Substitutions in a minibinder for a Triticinae histidine-containing phosphotransfer protein

The starting design is a 69-residue minibinder that lays two helices against a histidine-containing phosphotransfer protein from Triticinae.

Target sequence: MLQDEGNPDFVANVVMLFCEEGERIIGELAKELDQPCVDYGKVDTFVDQLWGSSLYVGAQRVKNTCIQFHECCQEKSKVGCLKTLDYLRNDFYDLCSMFIP

Starting design: PSEEALKKLAEVERKIAALDKKAIKAFKEFLKKVKGEDKKALREKIKDYLLKPGAKVAKKQKEILKELN

Computed backbone of the complex, before any changes:
């Protein structure tokens, strides 16, 4: 999708920015989920950022995991959110490894 | 799955695809506007776009997905 921009280095830079912000957001999610009383509204706001950003870089696997994450937030399931966070870490690890040799 | 459930799924998929296409078009136009800026400013503007307009698109997709129940 972004490959139609005609500059592969520019596309790779955008994906690398997505990976950097994704790692930061994953850290914020882990921090909030470690609180005694989890603010699921705040968790869902971070998930929105990853969900929408995944569209712009074509990261469908991340988007699918964000949908699961949102459902766990709706249920206020800490166990579900923590499990889905682990899936999200794997999504980003796989994605970033394609762009960082 | 019932015929009605399949029709609803197809309608939701059509709405999400239209939203995706519009959002991606807007992002490409944004990238054209900022492409000539210096490296630091370009990085910050792209990061801000991923976080803010991206979150708005996610909220719209969530509303559409609720139609599936």
């Amino acid at each position: 999708m972004l490959q139609d921009e005609g500059n592969p280095d520019f596309v790779a830079n955008v994906v690398m920015l997505f990976c950097e912000e994704g790692e930061r957001i994953i850290g914020e999610l882990a921090k909030e989920l470690d609180q005694p009383c989890v603010d699921y509204g705040k968790v869902d706001t971070f998930v929105d950022q990853l969900w929408g950003s995944s569209l712009y870089v074509g990261a469908q696997r991340v988007k699918n995991t964000c949908i699961q994450f949102h459902e766990c937030c709706q249920e206020k399931s800490k166990v579900g959110c923590l499990k889905t966070l682990d899936y999200l870490r794997n999504d980003f690890y796989d994605l970033c490894s394609m762009f960082i040799p | 799955p019932s015929e009605e459930a399949l029709k609803k799924l197809a309608e939701v998929e059509r709405k999400i695809a239209a939203l995706d296409k519009k959002a991606i078009k807007a992002f490409k136009e944004f990238l054209k506007k900022v492409k000539g800026e210096d490296k630091k400013a370009l990085r910050e503007k792209i990061k801000d776009y991923l976080l803010k307009p991206g979150a708005k698109v996610a909220k719209k997709q969530k509303e559409i997905l609720k139609e599936l129940n």

Helix 1 reaches the target's N-terminal loop and pairs binder Asp20 with target Lys63. Helix 2 supplies most of the interface, running from a hydrophobic patch around target Phe10, Leu17 and Tyr56 to target Trp51 and the acidic Asp44 and Asp48. All structures and effects on binding here are computational predictions, not measurements. Each step modifies the reference, the best design so far, and is compared with it. Residues belong to the binder unless marked as the target's.

1. Arg43 to Gln with Lys59 to Arg is expected to hurt badly. In the reference, Arg43 rests on target Leu17 and forms a salt bridge with target Glu20, while Lys59 only grazes target Asp48. Glutamine lacks the charge for that bridge, but the variant has no reliable pose, so the cause stays open.

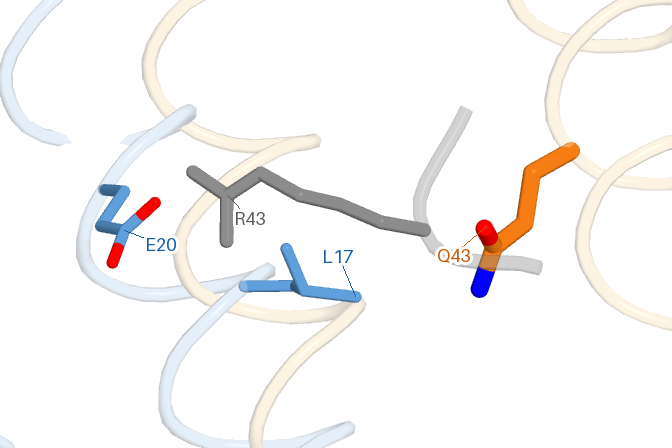
Arg43 to Gln, laid onto the reference pose near target Leu17 and Glu20, with the old side chain gray, the new one orange and target residues blue. Only one of the repeated predictions is pictured each time, with dashes for its possible hydrogen bonds; the text follows the consensus of the predictions, so the two can differ.

2. Ile24 to Phe with Gln61 to Tyr is computed to be strongly unfavorable. Ile24 lies against target Met1, and Gln61 hydrogen bonds to target Trp51 and Lys63. Aromatic rings may be too bulky at one or both sites, though the variant cannot be placed well enough to tell.

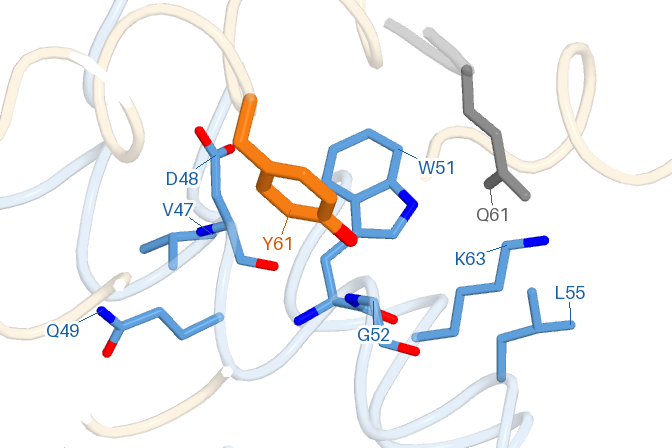
Gln61 to Tyr, laid onto the reference pose near target Trp51, Leu55 and Lys63.

3. With Ile24 to Thr, Lys28 to Asn and Pro53 to Thr, the design is predicted to bind more tightly. Thr24 keeps the contact with target Met1, position 28 moves from target Glu5 to Gln3, and position 53 still only brushes target Tyr56. Removing a proline may steady helix 2, but no single substitution can be credited. All three enter the reference.

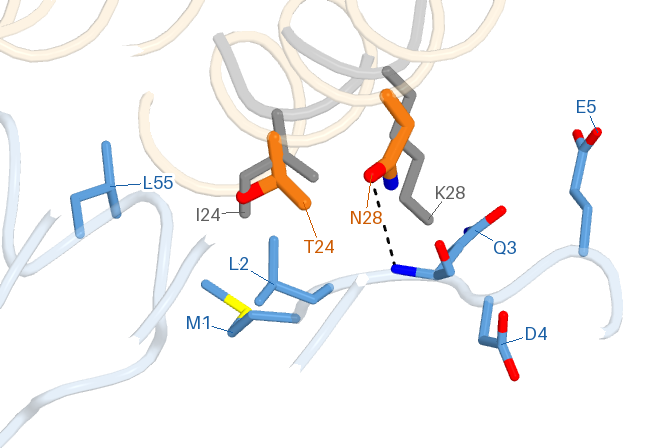
Lys28 to Asn and Ile24 to Thr beside target Met1, Gln3 and Glu5.

4. Asp20 to Asn, Arg43 to Tyr and Lys62 to Glu are together expected to hurt greatly. Each removes salt bridging: position 20 to target Lys63, position 43 to target Glu20, and position 62 to target Asp44 and Asp48. Glu62 also brings a negative charge close to those two aspartates. New hydrogen bonds, from Tyr43 to target Asn13 and Glu62 to target His70, apparently cannot compensate.

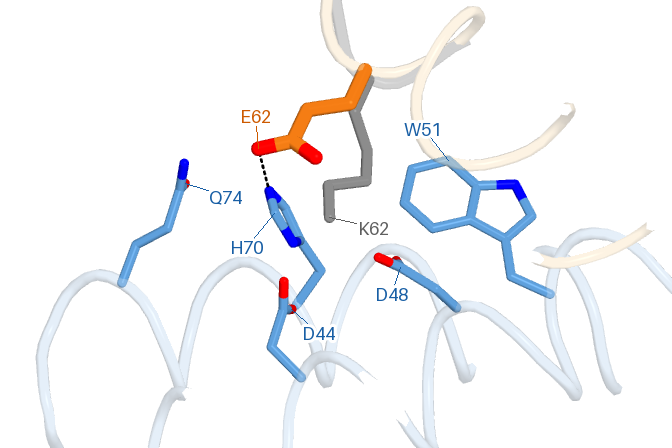
Lys62 to Glu among target Asp44, Asp48, Trp51 and His70.

5. Phe27 to Tyr is computed to be unfavorable. Phe27 sits against target Leu2, Val14 and Tyr56. Tyrosine loses the target Val14 contact, and elsewhere Gln61 stops packing against target Trp51. The added hydroxyl probably fits poorly in these largely nonpolar surroundings.

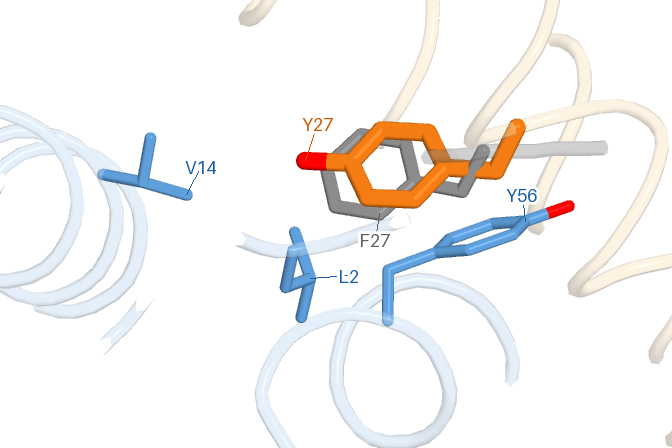
Phe27 to Tyr with target Leu2, Val14 and Tyr56.

6. Gln61 to Glu is expected to help. Glutamate has nearly the same shape and keeps both the packing and the hydrogen bond with target Trp51, while the hydrogen bond to target Lys63 becomes a salt bridge. That charge pairing likely explains the gain, even though Lys47 loses its bridge to target Glu21. Glu61 is carried forward.

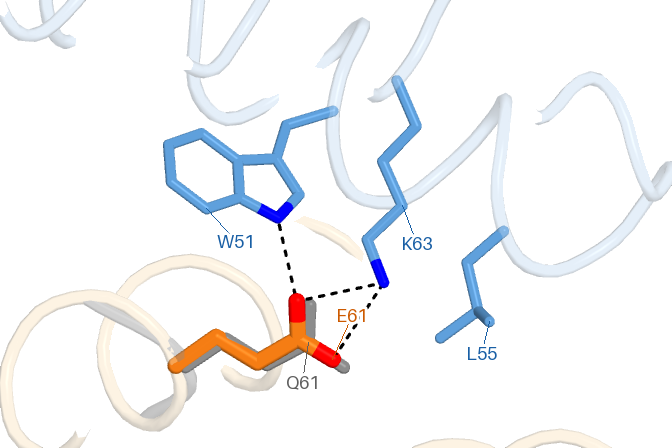
Gln61 to Glu beside target Trp51, Leu55 and Lys63.

7. The variant with Ile16 to Glu, Lys59 to Tyr and Leu65 to Ile is predicted to bind far more weakly. In the reference, Ile16 hardly reaches target Lys63, Lys59 now pairs with target Asp48, and Leu65 leans on target Trp51. Tyrosine cannot supply that charge pair, and isoleucine is less suited to a helix than leucine. With no dependable pose, these remain possible causes only.

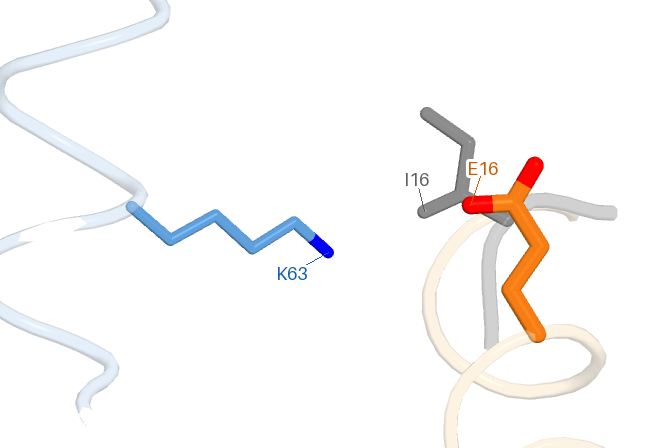
Ile16 to Glu, laid onto the reference pose near target Lys63.

8. Combining Asp20 to Asn, Lys32 to Leu and Leu50 to Gln is computed to be very unfavorable. Asn20 gives up the bridge to target Lys63. Leu50 packs against target Ser53 and Tyr56 and makes a backbone hydrogen bond to that serine, whereas polar Gln50 only skims the surface. Position 32 has no lasting target contact either way, so the other two substitutions are the likelier causes.

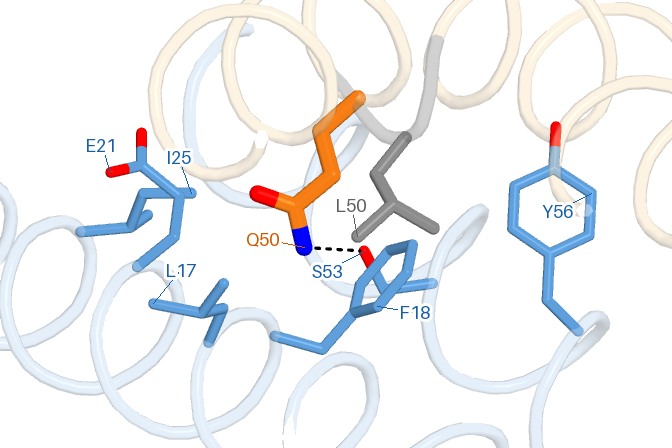
Leu50 to Gln near target Leu17, Phe18, Ser53 and Tyr56.

9. Glu37 to Met with Leu42 to Arg is computed to be favorable. Position 37, in the loop between the helices, stays clear of the target, and Arg42 lies against target Phe10 as leucine did. Elsewhere, Lys35 gains contacts with target Asn7 and Phe10, and Leu50 with target Leu17. Both substitutions make the binder more positive, which may suit this acidic target, but their shares are unknown. Both join the reference.

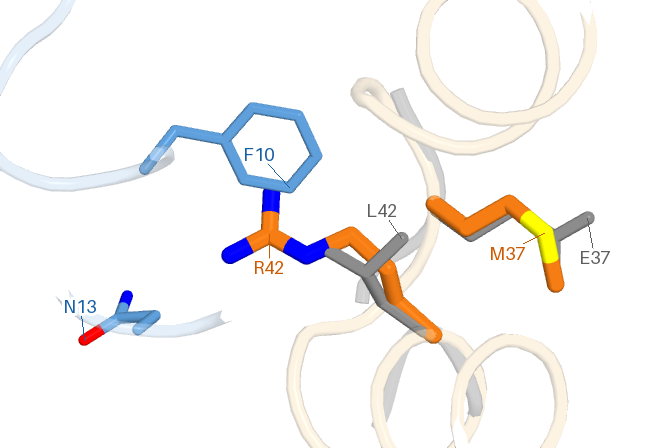
Leu42 to Arg and Glu37 to Met, with target Phe10 and Asn13.

10. Asp20 to Trp is expected to hurt severely. Tryptophan still touches target Leu55 but cannot form the salt bridge with target Lys63. The contacts that Lys35 and Leu50 just gained also vanish, although Lys47 recovers its bridge to target Glu21. This lone substitution suggests that the negative charge at position 20 is worth more than added hydrophobic bulk.

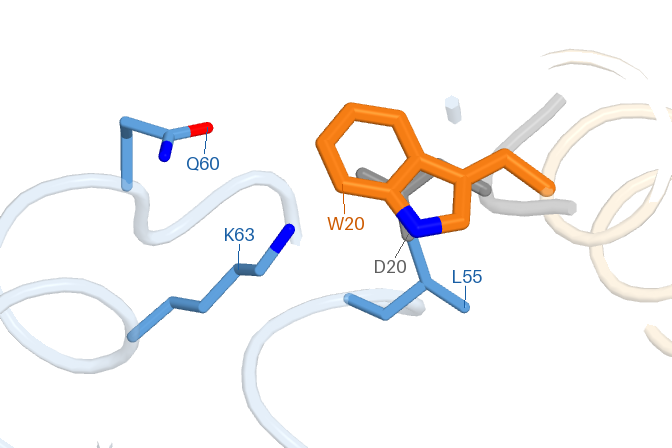
Asp20 to Trp near target Leu55, Gln60 and Lys63.

11. With Asp20 to Glu and Leu50 to Asn, the design is predicted to bind more weakly. Glu20 preserves both the target Lys63 bridge and the target Leu55 contact. Asn50 loses leucine's packing on target Leu17, Ser53 and Tyr56, along with the backbone hydrogen bond. A new backbone hydrogen bond links Gly54 to target Tyr56, but the lost hydrophobic packing probably matters more.

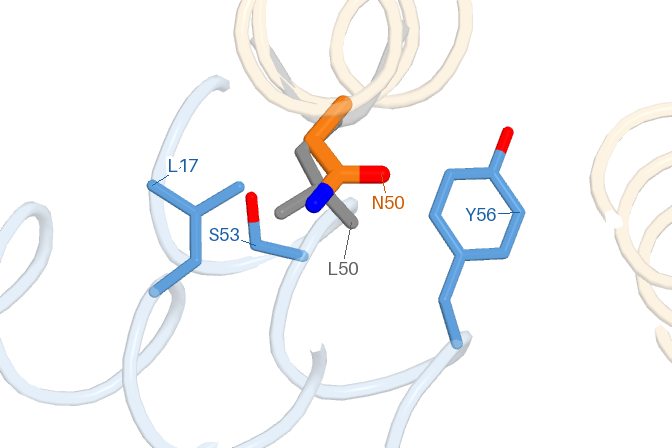
Leu50 to Asn with target Leu17, Ser53 and Tyr56.

12. Ile46 to Val is computed to be about neutral. The shorter side chain keeps target Leu17 and trades target Phe10 for Val14, while Leu51 loses touch with target Gln49. Either branched hydrophobic residue seems to serve on this patch, and the reference keeps Ile46.

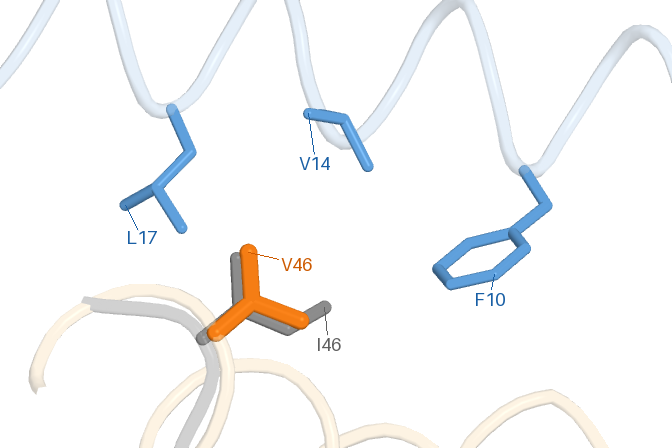
Ile46 to Val against target Phe10, Val14 and Leu17.

13. Phe27 to Ser, Ala58 to Tyr and Glu61 to Phe are jointly expected to hurt a great deal. Serine removes the ring that meets target Leu2, Val14 and Tyr56. Tyrosine adds bulk where alanine fits against target Asp48 and Trp51, and phenylalanine cannot make glutamate's bonds to target Trp51 and Lys63. Any of these could be responsible, and no trustworthy pose separates them.

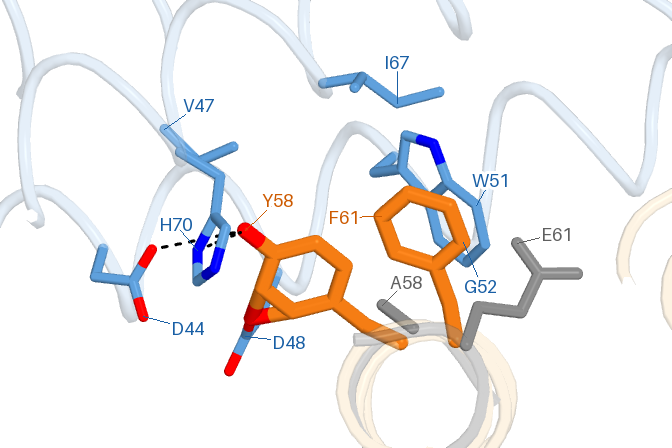
Ala58 to Tyr and Glu61 to Phe near target Asp48, Trp51 and Ile67.

14. Gly54 to Tyr with Glu61 to Arg is computed to be highly unfavorable. Gly54 passes lightly over target Asp48, Gly52 and Tyr56, perhaps leaving little room for a ring. Arginine would replace the acidic partner of target Lys63 with a like charge. Crowding and repulsion are both plausible, but the variant's placement is too uncertain to show either.

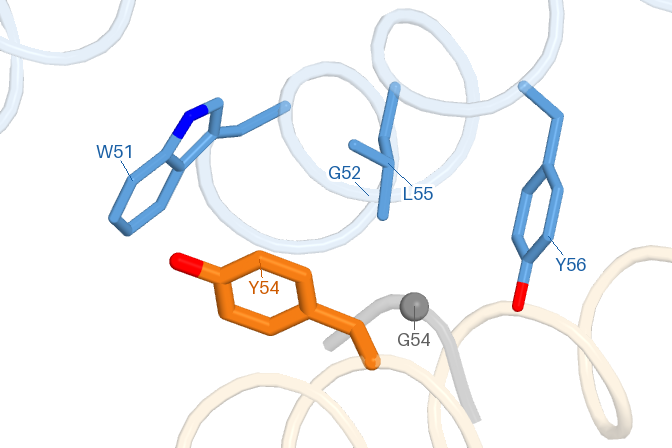
Gly54 to Tyr near target Trp51, Gly52, Leu55 and Tyr56.

15. Arg42 to Met with Lys47 to Glu is expected to hurt. Met42 stays on target Phe10 and Glu47 on target Leu17, but the new carboxylate lies close to target Glu20 and Glu21. Lys35 also loses target Asn7. Repulsion at position 47 is the most direct explanation, though losing the charge at position 42 may contribute.

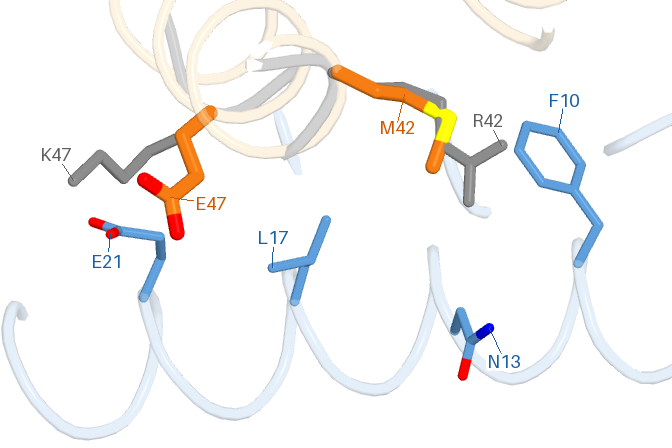
Lys47 to Glu and Arg42 to Met with target Phe10, Leu17 and Glu21.

16. The design carrying Thr24 to Val and Gly54 to Ser is predicted to bind more weakly. Val24 keeps target Met1. Ser54 adds packing and hydrogen bonds to target Ser53 and the target Gln49 backbone, and Lys47 again bridges to target Glu21. However, Leu50 comes off target Ser53 and Leu51 off target Gln49, so even a small side chain at position 54 may displace its neighbors.

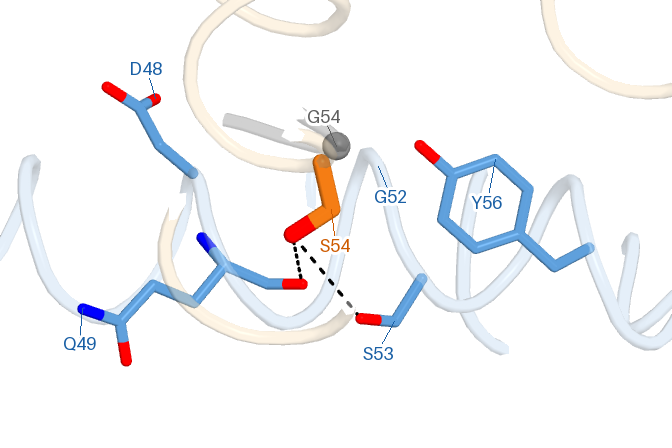
Gly54 to Ser among target Gln49, Gly52, Ser53 and Tyr56.

17. Arg43 to Met with Leu50 to Met is expected to make little difference. Met43 gives up the target Glu20 bridge but spreads over target Asn13, Val14 and Leu17. Met50 keeps target Ser53 and Tyr56, exchanges target Leu17 for Phe18, and loses its backbone hydrogen bond as Gly54 gains one. The Arg43 bridge thus seems dispensable in this pairing, and position 50 appears to accept another hydrophobic chain. Neither substitution is kept.

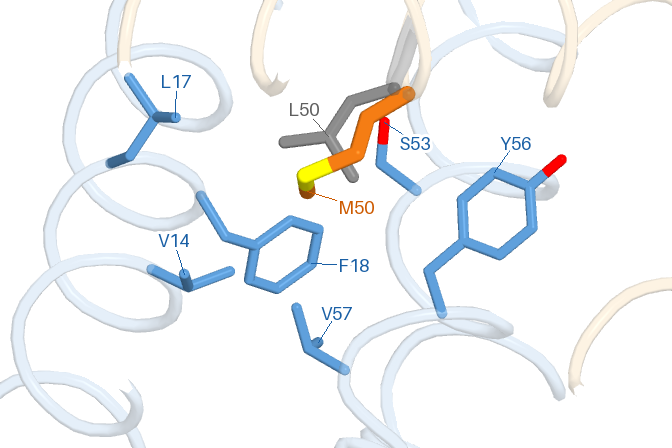
Leu50 to Met near target Leu17, Phe18, Ser53 and Tyr56.

18. Leu31 to Phe with Lys35 to Gly leaves predicted binding essentially unchanged. Phe31 holds target Phe10 and Val14 and reaches target Asp9. Glycine forfeits lysine's bridge to target Asp4 and its packing on target Asn7 and Phe10. Nearby, Arg42 leaves target Phe10 to pair with target Asp9, and Asn28 hydrogen bonds to target Gln3. The gains and losses seem to cancel, and the reference stands.

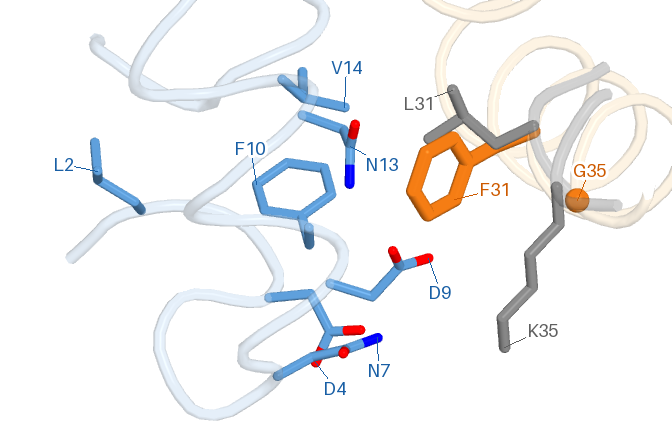
Leu31 to Phe and Lys35 to Gly with target Asp4, Asn7, Asp9, Phe10 and Val14.

19. For Asp20 to Leu with Val57 to Lys, predicted binding is much weaker. Leu20 retains target Leu55 but loses the target Lys63 bridge, while position 57 remains at the fringe of target Leu55 and Tyr56. Lys35 and Leu50 shed the same contacts as in step 10, which points to position 20 as the likelier cause.

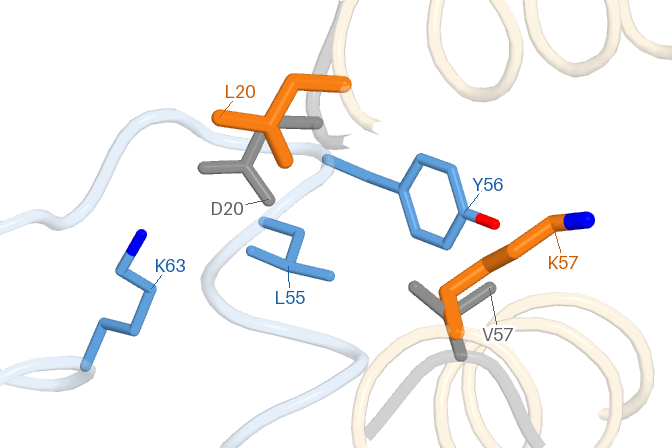
Asp20 to Leu and Val57 to Lys near target Leu55, Tyr56 and Lys63.

The best design is the reference from step 9, which carries Ile24 to Thr, Lys28 to Asn, Glu37 to Met, Leu42 to Arg, Pro53 to Thr and Gln61 to Glu. Its interface is modelled with confidence, and it is predicted to bind far more tightly than the starting design.

Final design: PSEEALKKLAEVERKIAALDKKATKAFNEFLKKVKGMDKKARREKIKDYLLKTGAKVAKKEKEILKELN

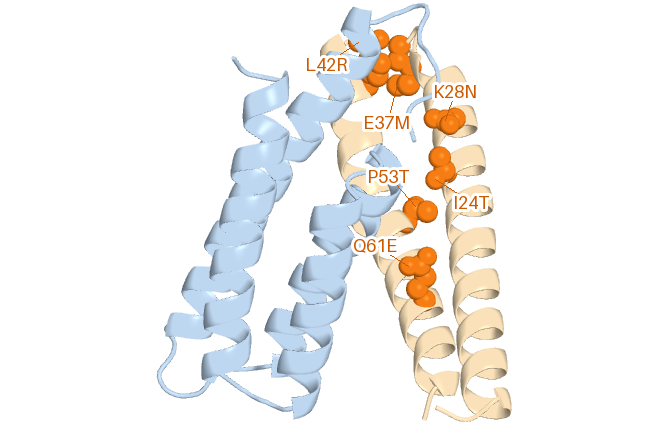
The whole final complex, with the target pale blue, the binder pale orange and the side chains that differ from the start as orange spheres.

The predictions favor matching this target's charges. Target Lys63 is best met by two acids, Asp20 and Glu61, each supported by a single substitution, and every variant without an acid at position 20 fares far worse. Lys59 and Lys62 suit target Asp44 and Asp48, and Lys47 suits the area around target Glu21, though that evidence comes from combined substitutions.

On the hydrophobic patch formed by target Leu2, Phe10, Val14, Leu17 and Tyr56, the predictions favor nonpolar side chains: phenylalanine at 27, isoleucine or valine at 46, and leucine at 50, with methionine tolerated there alongside Met43. Leu31 adds to this cover, and Ala58 and Leu65 rest on target Trp51. Positions 54 and 58 appear best left as glycine and alanine. The computed results argue against acids at 47 or 62, polar side chains at 27 or 50, and aromatic or positive residues at 61.